# Editing an antibody against a bacterial nucleoside 2-deoxyribosyltransferase

The target was a bacterial nucleoside 2-deoxyribosyltransferase.

Target sequence (residues written without a prefix): MKKVFLGGTCNGSTWRDTLIKNLKIDYFKPCAEHWTTEMMEEEIKQRAECDFCLYVITPKMTGIYSIAEVVDDSNKRPGKTIFSYLTEDEGYVFSEHQLKSLEQTGKMIQENGAAFFKTLTETADYLNNH

Starting antibody Fv (H: for heavy, L: for light, each numbered sequentially): VH: QVQLVQSGAEVKKPGSSVKVSCKASGYSADRLEISWVRQAPGQGLEYLGYIIASEGTINYNEKFKGRVTITADKSTSTAYMELSSLRSEDTAVYYCARLLRTQDTPIGIDVWGQGTMVTVSS VL: DVVMTQSPLSLPVTLGQPASISCRSSQSLLNSDGDTLLNWFQQRPGQSPRRLIYKASKRFSGVPDRFSGSGSGTDFTLKISRVEAEDVGVYYCMQSIQLPWTFGQGTKLEIK

Structure prediction before any mutation:
Amino acid sequence: MKKVFLGGTCNGSTWRDTLIKNLKIDYFKPCAEHWTTEMMEEEIKQRAECDFCLYVITPKMTGIYSIAEVVDDSNKRPGKTIFSYLTEDEGYVFSEHQLKSLEQTGKMIQENGAAFFKTLTETADYLNNH
Amino acid sequence: QVQLVQSGAEVKKPGSSVKVSCKASGYSADRLEISWVRQAPGQGLEYLGYIIASEGTINYNEKFKGRVTITADKSTSTAYMELSSLRSEDTAVYYCARLLRTQDTPIGIDVWGQGTMVTVSS
Amino acid sequence: DVVMTQSPLSLPVTLGQPASISCRSSQSLLNSDGDTLLNWFQQRPGQSPRRLIYKASKRFSGVPDRFSGSGSGTDFTLKISRVEAEDVGVYYCMQSIQLPWTFGQGTKLEIK
């Protein structure tokens, strides 16, 4: 059975739960309240071993590192790499400048040969059929 | 599936106070971010203020400054609006609504409560 | 305060035909993040207001695609491409660039 690394926005977002509801493959959630060295090592291992690395960015994001990760992955492992962003998350939305940047990032990822989807439904369908 | 449920209708005498509650479900208490808007019978909408409970930020429409108090109880996911020194002109439906925002600032309103009718009569 | 002016105030429409509602602000609603802070709400008879559009042109999830918003600066339009019976109600624009937030007077949409 194939396995997907569920990277991207944390900060109390429930996007992973929504995705998993329709997902037919195994997954790894890199989420912890208190990170230990062992947990960080497991995350690195899972990211390397999973068949797919998905990065979902929502307006609840607090940092920008996941964006750098997905762009880097799209260059190194385009066949495994999937990017999506959501326009709304629990009353949060992106500004216009942020949306333009996320869209250009998605296009760059596609140009590198990786996948870019606008919805969790499309993302789950892709993962379930590849 | 955010839902805002408000307290029931009230009939009040002039000079008294009313306190309307707004209970949020479907998101965490630390994101309790509620605006208040009223609508007099047959009239349009009027902004009263908002609260962002996690930040301790409160804004009041200066038109109502001194008469409106907005509070929140994160443990029950409930926001409150209290209007004092009531007059007949305060007869209206009072709505709570969730703030729509970017990470930097509120930019509007998204989910609305069902409304609470407050009637002020002698 | 920012003054919001809607027109028309009353809009009778034939079922299945397009409708257009204008909203004008007394100052620009564009902020430094590139956001145009205009919101549209629908209030059906006897109901609370319902979200339709934010940032002048963005539909909320669950809003039918027959609703569209456009405009910039001070002039804005809400369009319904084909009016349906459930579209009856009062439509409000609201600016959120400056506190206090202010609403237009409302446009009452009715089926002829």

All structures and binding outcomes here were computed, and none was checked by experiment.

## Mutant 1

H:T102S + H:Q103G + L:K58R + L:L99P was predicted to be tolerated, with binding about unchanged. Glycine gave up H:Q103's hydrogen bond to the P59 backbone and its packing against Y92. New hydrogen bonds, from H:S102 to the S95 backbone and from H:E33 to Y92, may have compensated, while L:R58 preserved a salt bridge to E96. The starting design remained the template.

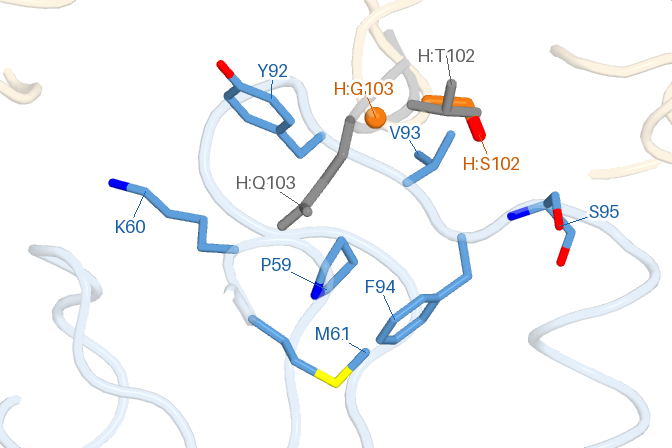
H:Q103G and H:T102S near P59, Y92 and S95, with old side chains in gray, new ones in orange and target residues in blue. Dashes in these pictures mark polar contacts in a single prediction; the text follows the consensus of the predictions, so the two can differ.

## Mutant 2

H:T102Q alone was predicted to impair binding severely. The original threonine, in CDR-H3, only grazed the target loop from Y92 to S95. The mutant could not be placed reliably on the target, so its contacts offered no explanation.

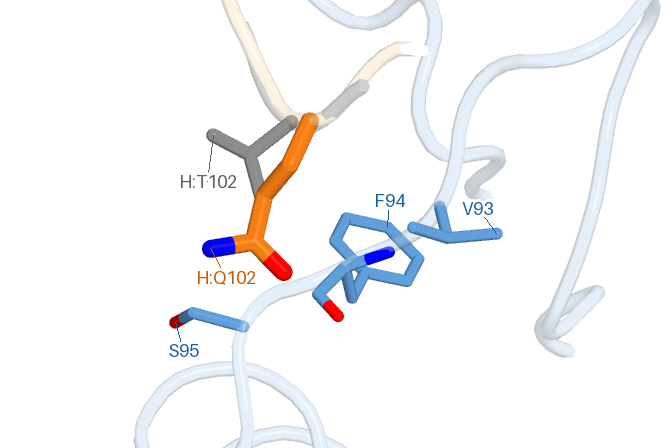
H:T102Q beside V93, F94 and S95.

## Mutant 3

For H:Y27N + H:L100T + H:Q103L + L:D35R, the predicted effect was strongly negative. In the template, H:L100 rested against G91, while H:Q103 and L:D35 hydrogen-bonded to the backbones of P59 and E96. Disturbing these together may have been too much, but no dependable complex emerged to show it.

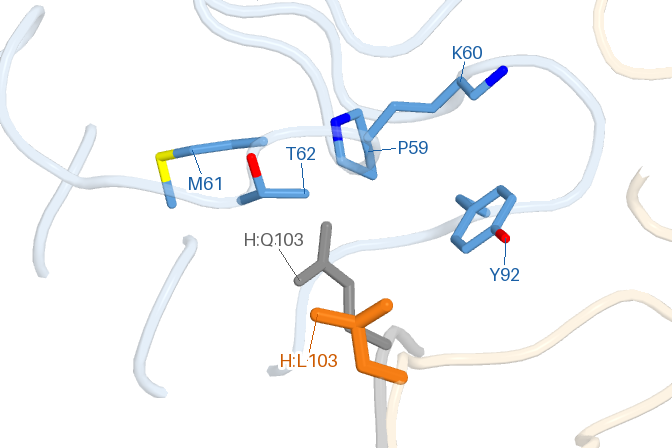
H:Q103L near P59, M61 and Y92.

## Mutant 4

H:Y27G + H:T102S + L:S32R + L:K55D was predicted to be highly damaging. The mutant's binding geometry was uncertain, though charge reversal was a plausible contributor: L:K55 had formed a salt bridge with E96, which an aspartate would tend to repel.

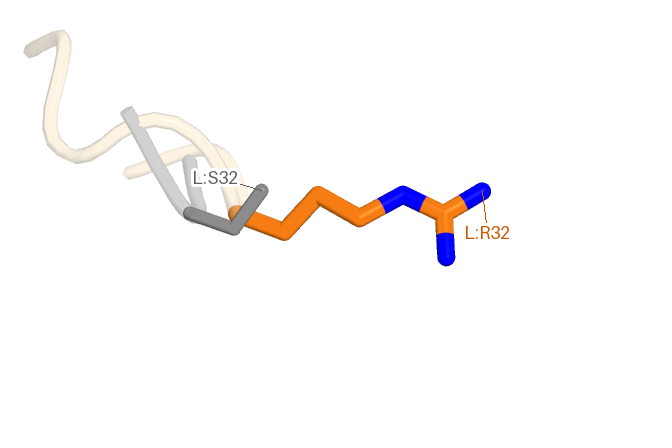
L:S32R, with no target residue close enough to be drawn.

## Mutant 5

With H:R31T + H:L100R + H:I107L + L:G34D, the antibody was predicted to bind more weakly. Salt bridges appeared from H:R100 to E88 and from L:D34 to K100, but H:31 lost its packing against Y92 and H:107 loosened from V93. Charged pairs must shed water to form, so they may not have repaid those losses.

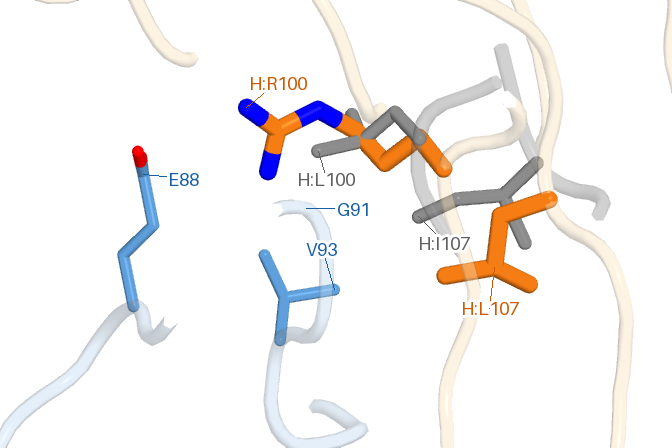
H:L100R and H:I107L with E88, G91 and V93.

## Mutant 6

H:D110Y alone was predicted to improve binding greatly. The CDR-H3 aspartate had hardly reached G91, whereas tyrosine lay against both E90 and G91. Glycine leaves its backbone open to a flat ring, and removing a negative charge near E90 probably helped too. Elsewhere, H:Q103 traded its Y92 packing for a hydrogen bond to Q98, and H:I107 eased away from V93. This mutant became the template.

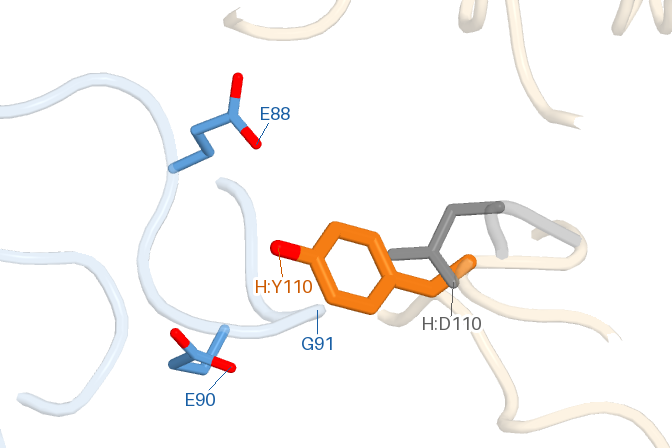
H:D110Y next to E88, E90 and G91.

## Mutant 7

H:R31L + H:L100I + H:R101I + H:I107V had a large negative predicted effect. H:R31 had been hydrogen-bonded to N11, a role leucine's side chain cannot fill, and H:L100 and H:R101 had sat against G91 and Y92. Without a trustworthy model of the complex, the cause stayed unresolved.

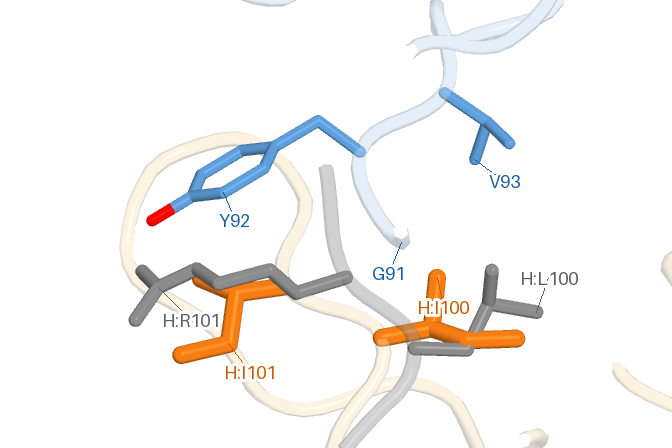
H:R101I and H:L100I, overlaid on the template's pose, with G91, Y92 and V93.

## Mutant 8

The single edit H:L100F was predicted to impair binding. Phenylalanine kept leucine's contact with G91 and also reached V93, but L:K55 no longer packed against E96. The bulkier ring may have shifted the target loop at the light chain's expense.

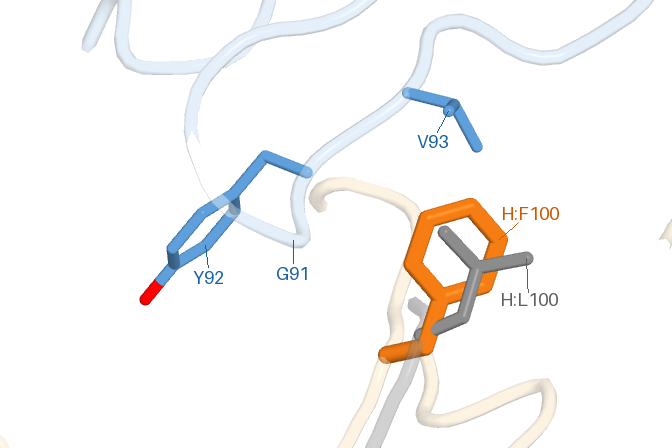
H:L100F beside G91, Y92 and V93.

## Mutant 9

The mutant carrying H:Y27N + H:Y110R + L:D35N + L:K55S was predicted to bind far more weakly. H:R110 touched G91 but lost tyrosine's packing against E90, despite its complementary charge. The short L:S55 gave up both the E96 salt bridge and a hydrogen bond to the F94 backbone. These losses were likelier causes than L:N35, which kept the aspartate's packing and hydrogen bond.

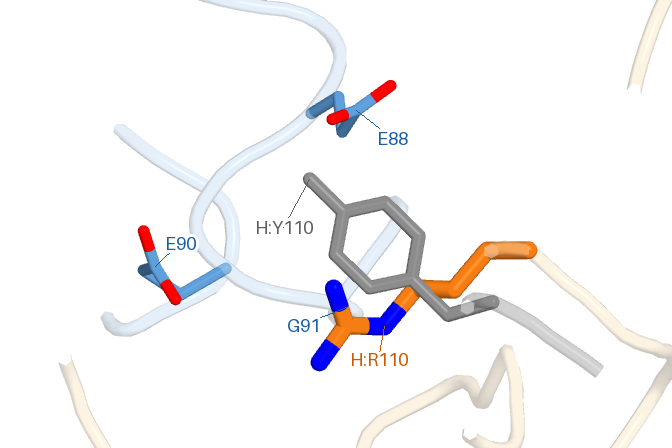
H:Y110R with E88, E90 and G91.

## Mutant 10

H:Q103S + H:I109L + H:Y110D + L:D33N was predicted to be very damaging. Restoring aspartate at H:110 removed the ring from E90 and G91, and H:S103 lacked glutamine's hydrogen bonds to Q98 and the M61 backbone. The backbone of L:N33 gained hydrogen bonds with H97, apparently too little to compensate.

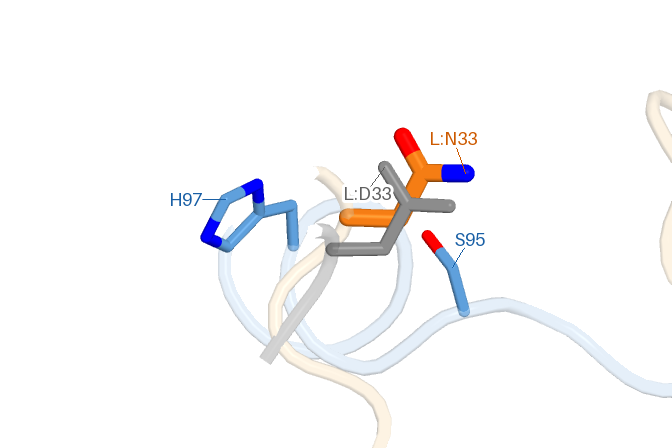
L:D33N near S95 and H97.

## Mutant 11

The predicted effect of H:R31K + H:L99I + H:R101G + H:Q103Y was sharply negative. H:G101 still paired its backbone with G91 and V93 but had no side chain to lay against Y92, suggesting that backbone pairing alone was insufficient. H:Y103 may also have contributed, exchanging hydrogen bonds to M61 and Q98 for contact with T62.

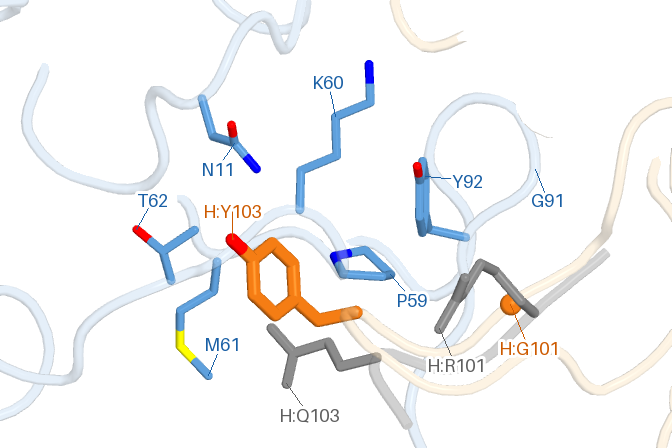
H:Q103Y and H:R101G among M61, T62, G91 and Y92.

## Mutant 12

H:R31L + H:R98E was predicted to impair binding heavily, and it yielded no reliable bound arrangement. Leucine could not have kept the side-chain hydrogen bond to N11, and glutamate at H:98 would have put a negative charge near E90. Either could have mattered.

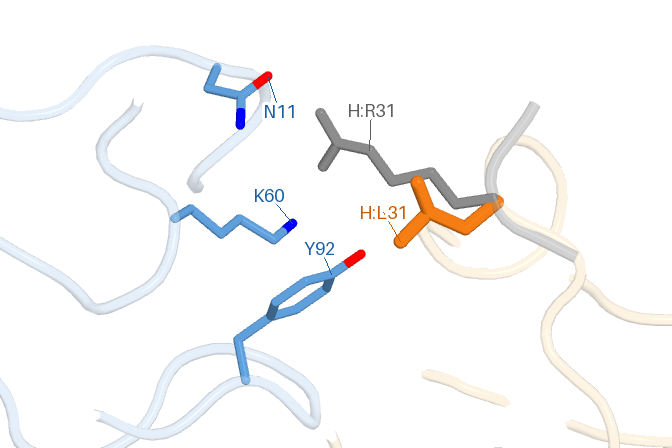
H:R31L, overlaid on the template's pose, near N11, K60 and Y92.

## Mutant 13

L:K58R + L:S61N was predicted to be advantageous. Both CDR-L2 positions kept their polar contacts and added packing: arginine still paired with E96 while reaching L99, and L:N61 retained its backbone hydrogen bond to E88 while settling against that residue. H:R31 also gained a hydrogen bond to Y92. The broader contact probably explained the gain, and both edits joined the template.

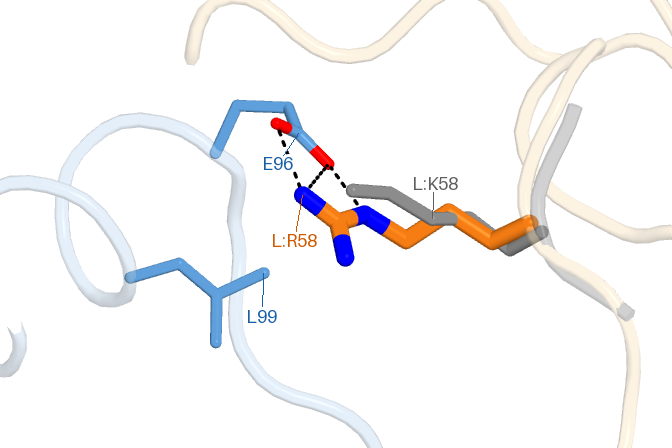
L:K58R with E96 and L99.

## Mutant 14

With H:R101P + L:K55H, the antibody was predicted to bind much more weakly. No convincing complex was obtained, but proline was a natural suspect. It lacks the amide hydrogen used in backbone pairing, and H:R101 had made just such bonds with G91 and V93.

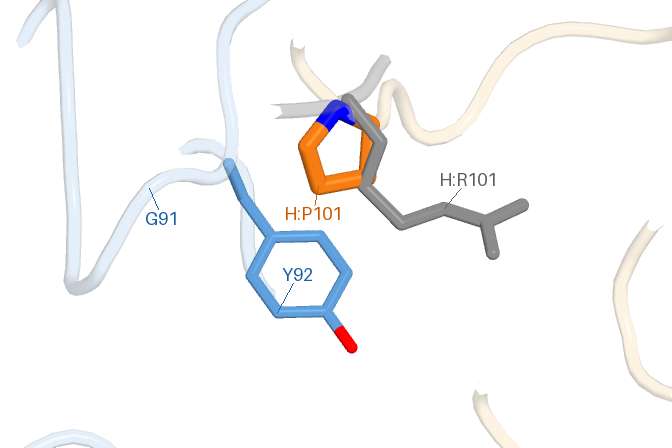
H:R101P beside G91 and Y92.

## Mutant 15

For H:Y110S + L:G34Y, the predicted effect was large and negative. Serine could not cover E90 and G91 as the ring had, probably the main cost, while L:Y34 merely brushed E96, like the glycine before it. H:R31's bond to Y92 and L:K55's packing against E96 also disappeared.

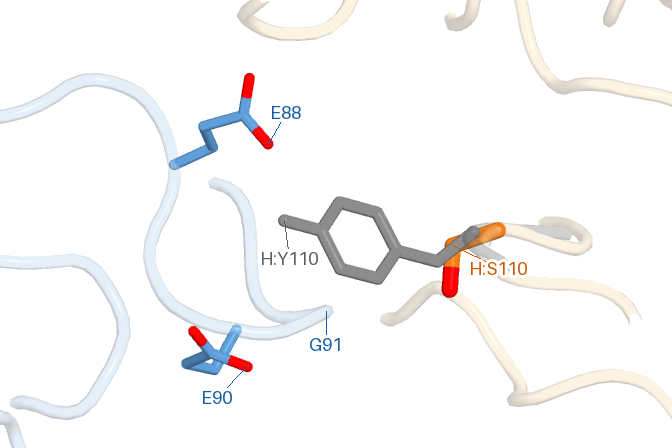
H:Y110S near E88, E90 and G91.

## Mutant 16

H:S28L + H:L99V + L:D35I + L:F60Y was predicted to be severely damaging. H:S28 had hydrogen-bonded to E90, and L:D35 had touched S95 and bonded to the E96 backbone. Neither hydrophobic replacement held a lasting contact, suggesting that these sites suited small polar groups.

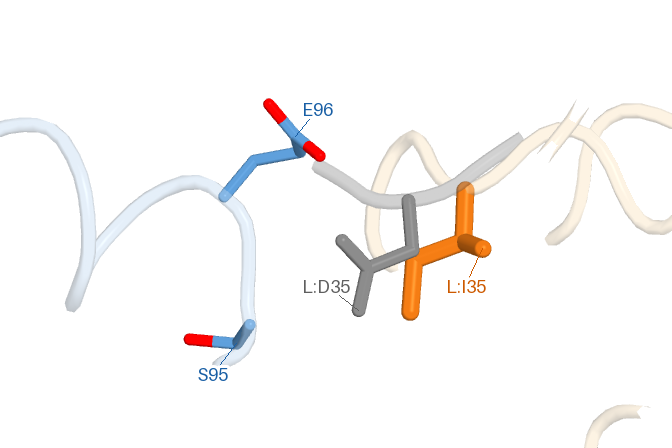
L:D35I next to S95 and E96.

## Mutant 17

The mutant carrying H:R101I + H:T102Q + L:K55H + L:S96A was predicted to bind more tightly, and it became the template. H:I101 preserved the backbone pairing and Y92 packing, while H:Q102 now lay against F94 and S95. L:H55 gave up lysine's salt bridge and F94 bond but hydrogen-bonded to E96 and packed against both it and S95. L:A96 stayed clear of the target.

The first three edits had each appeared in mutants predicted to bind far more weakly, H:T102Q on its own. Their value therefore seemed to depend on context, and none could be credited individually.

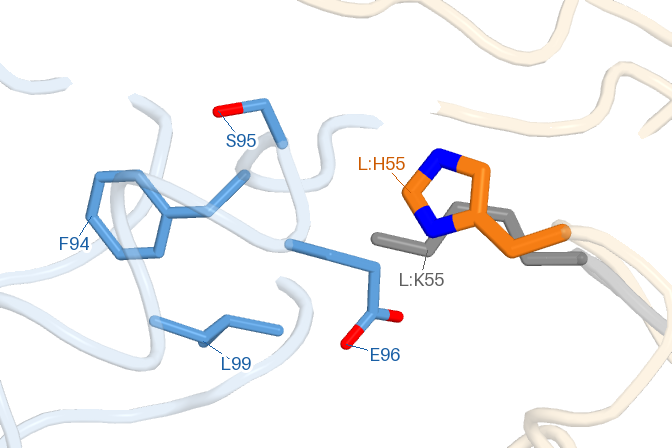
L:K55H among F94, S95, E96 and L99.

## What the predictions favored

The best design carried H:R101I + H:T102Q + H:D110Y + L:K55H + L:K58R + L:S61N + L:S96A and was predicted to bind far more tightly than the starting antibody.

Final sequence: VH: QVQLVQSGAEVKKPGSSVKVSCKASGYSADRLEISWVRQAPGQGLEYLGYIIASEGTINYNEKFKGRVTITADKSTSTAYMELSSLRSEDTAVYYCARLLIQQDTPIGIYVWGQGTMVTVSS VL: DVVMTQSPLSLPVTLGQPASISCRSSQSLLNSDGDTLLNWFQQRPGQSPRRLIYHASRRFNGVPDRFSGSGSGTDFTLKISRVEAEDVGVYYCMQAIQLPWTFGQGTKLEIK

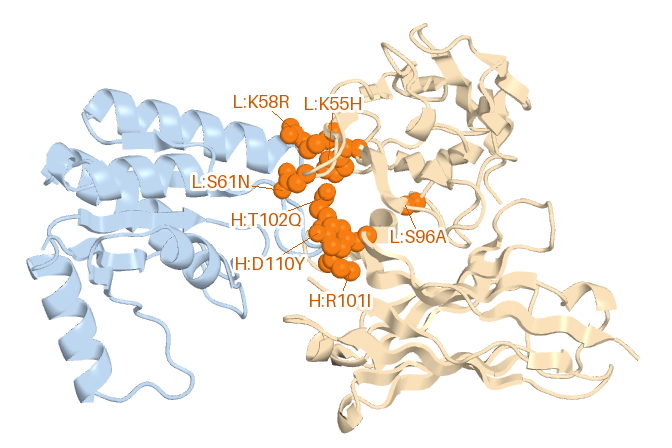
The final complex, with the target in pale blue, the antibody in pale orange and side chains that differ from the start as orange spheres.

The modelled interface centered on the target's stretch from E88 to L99. The predictions favored tyrosine at H:110 over E90 and G91, the only edit to show a gain in isolation. At H:101 they favored a backbone able to pair with G91 and V93, plus a side chain that reached Y92, either arginine or isoleucine in the right setting. Leucine suited H:100, and polar side chains at H:28 and H:31 supplied hydrogen bonds to E90, N11 and Y92.

On the light chain, they favored surrounding E96 with a small polar residue at L:35, lysine or histidine at L:55 and arginine at L:58, the last introduced together with asparagine at L:61 against E88.

The predictions argued against phenylalanine at H:100 and against H:T102Q alone. Less directly, since the evidence came from combined edits, they discouraged replacing H:Y110, putting glycine or proline at H:101, placing acids at H:98 or L:55, and making H:28, H:31 or L:35 hydrophobic.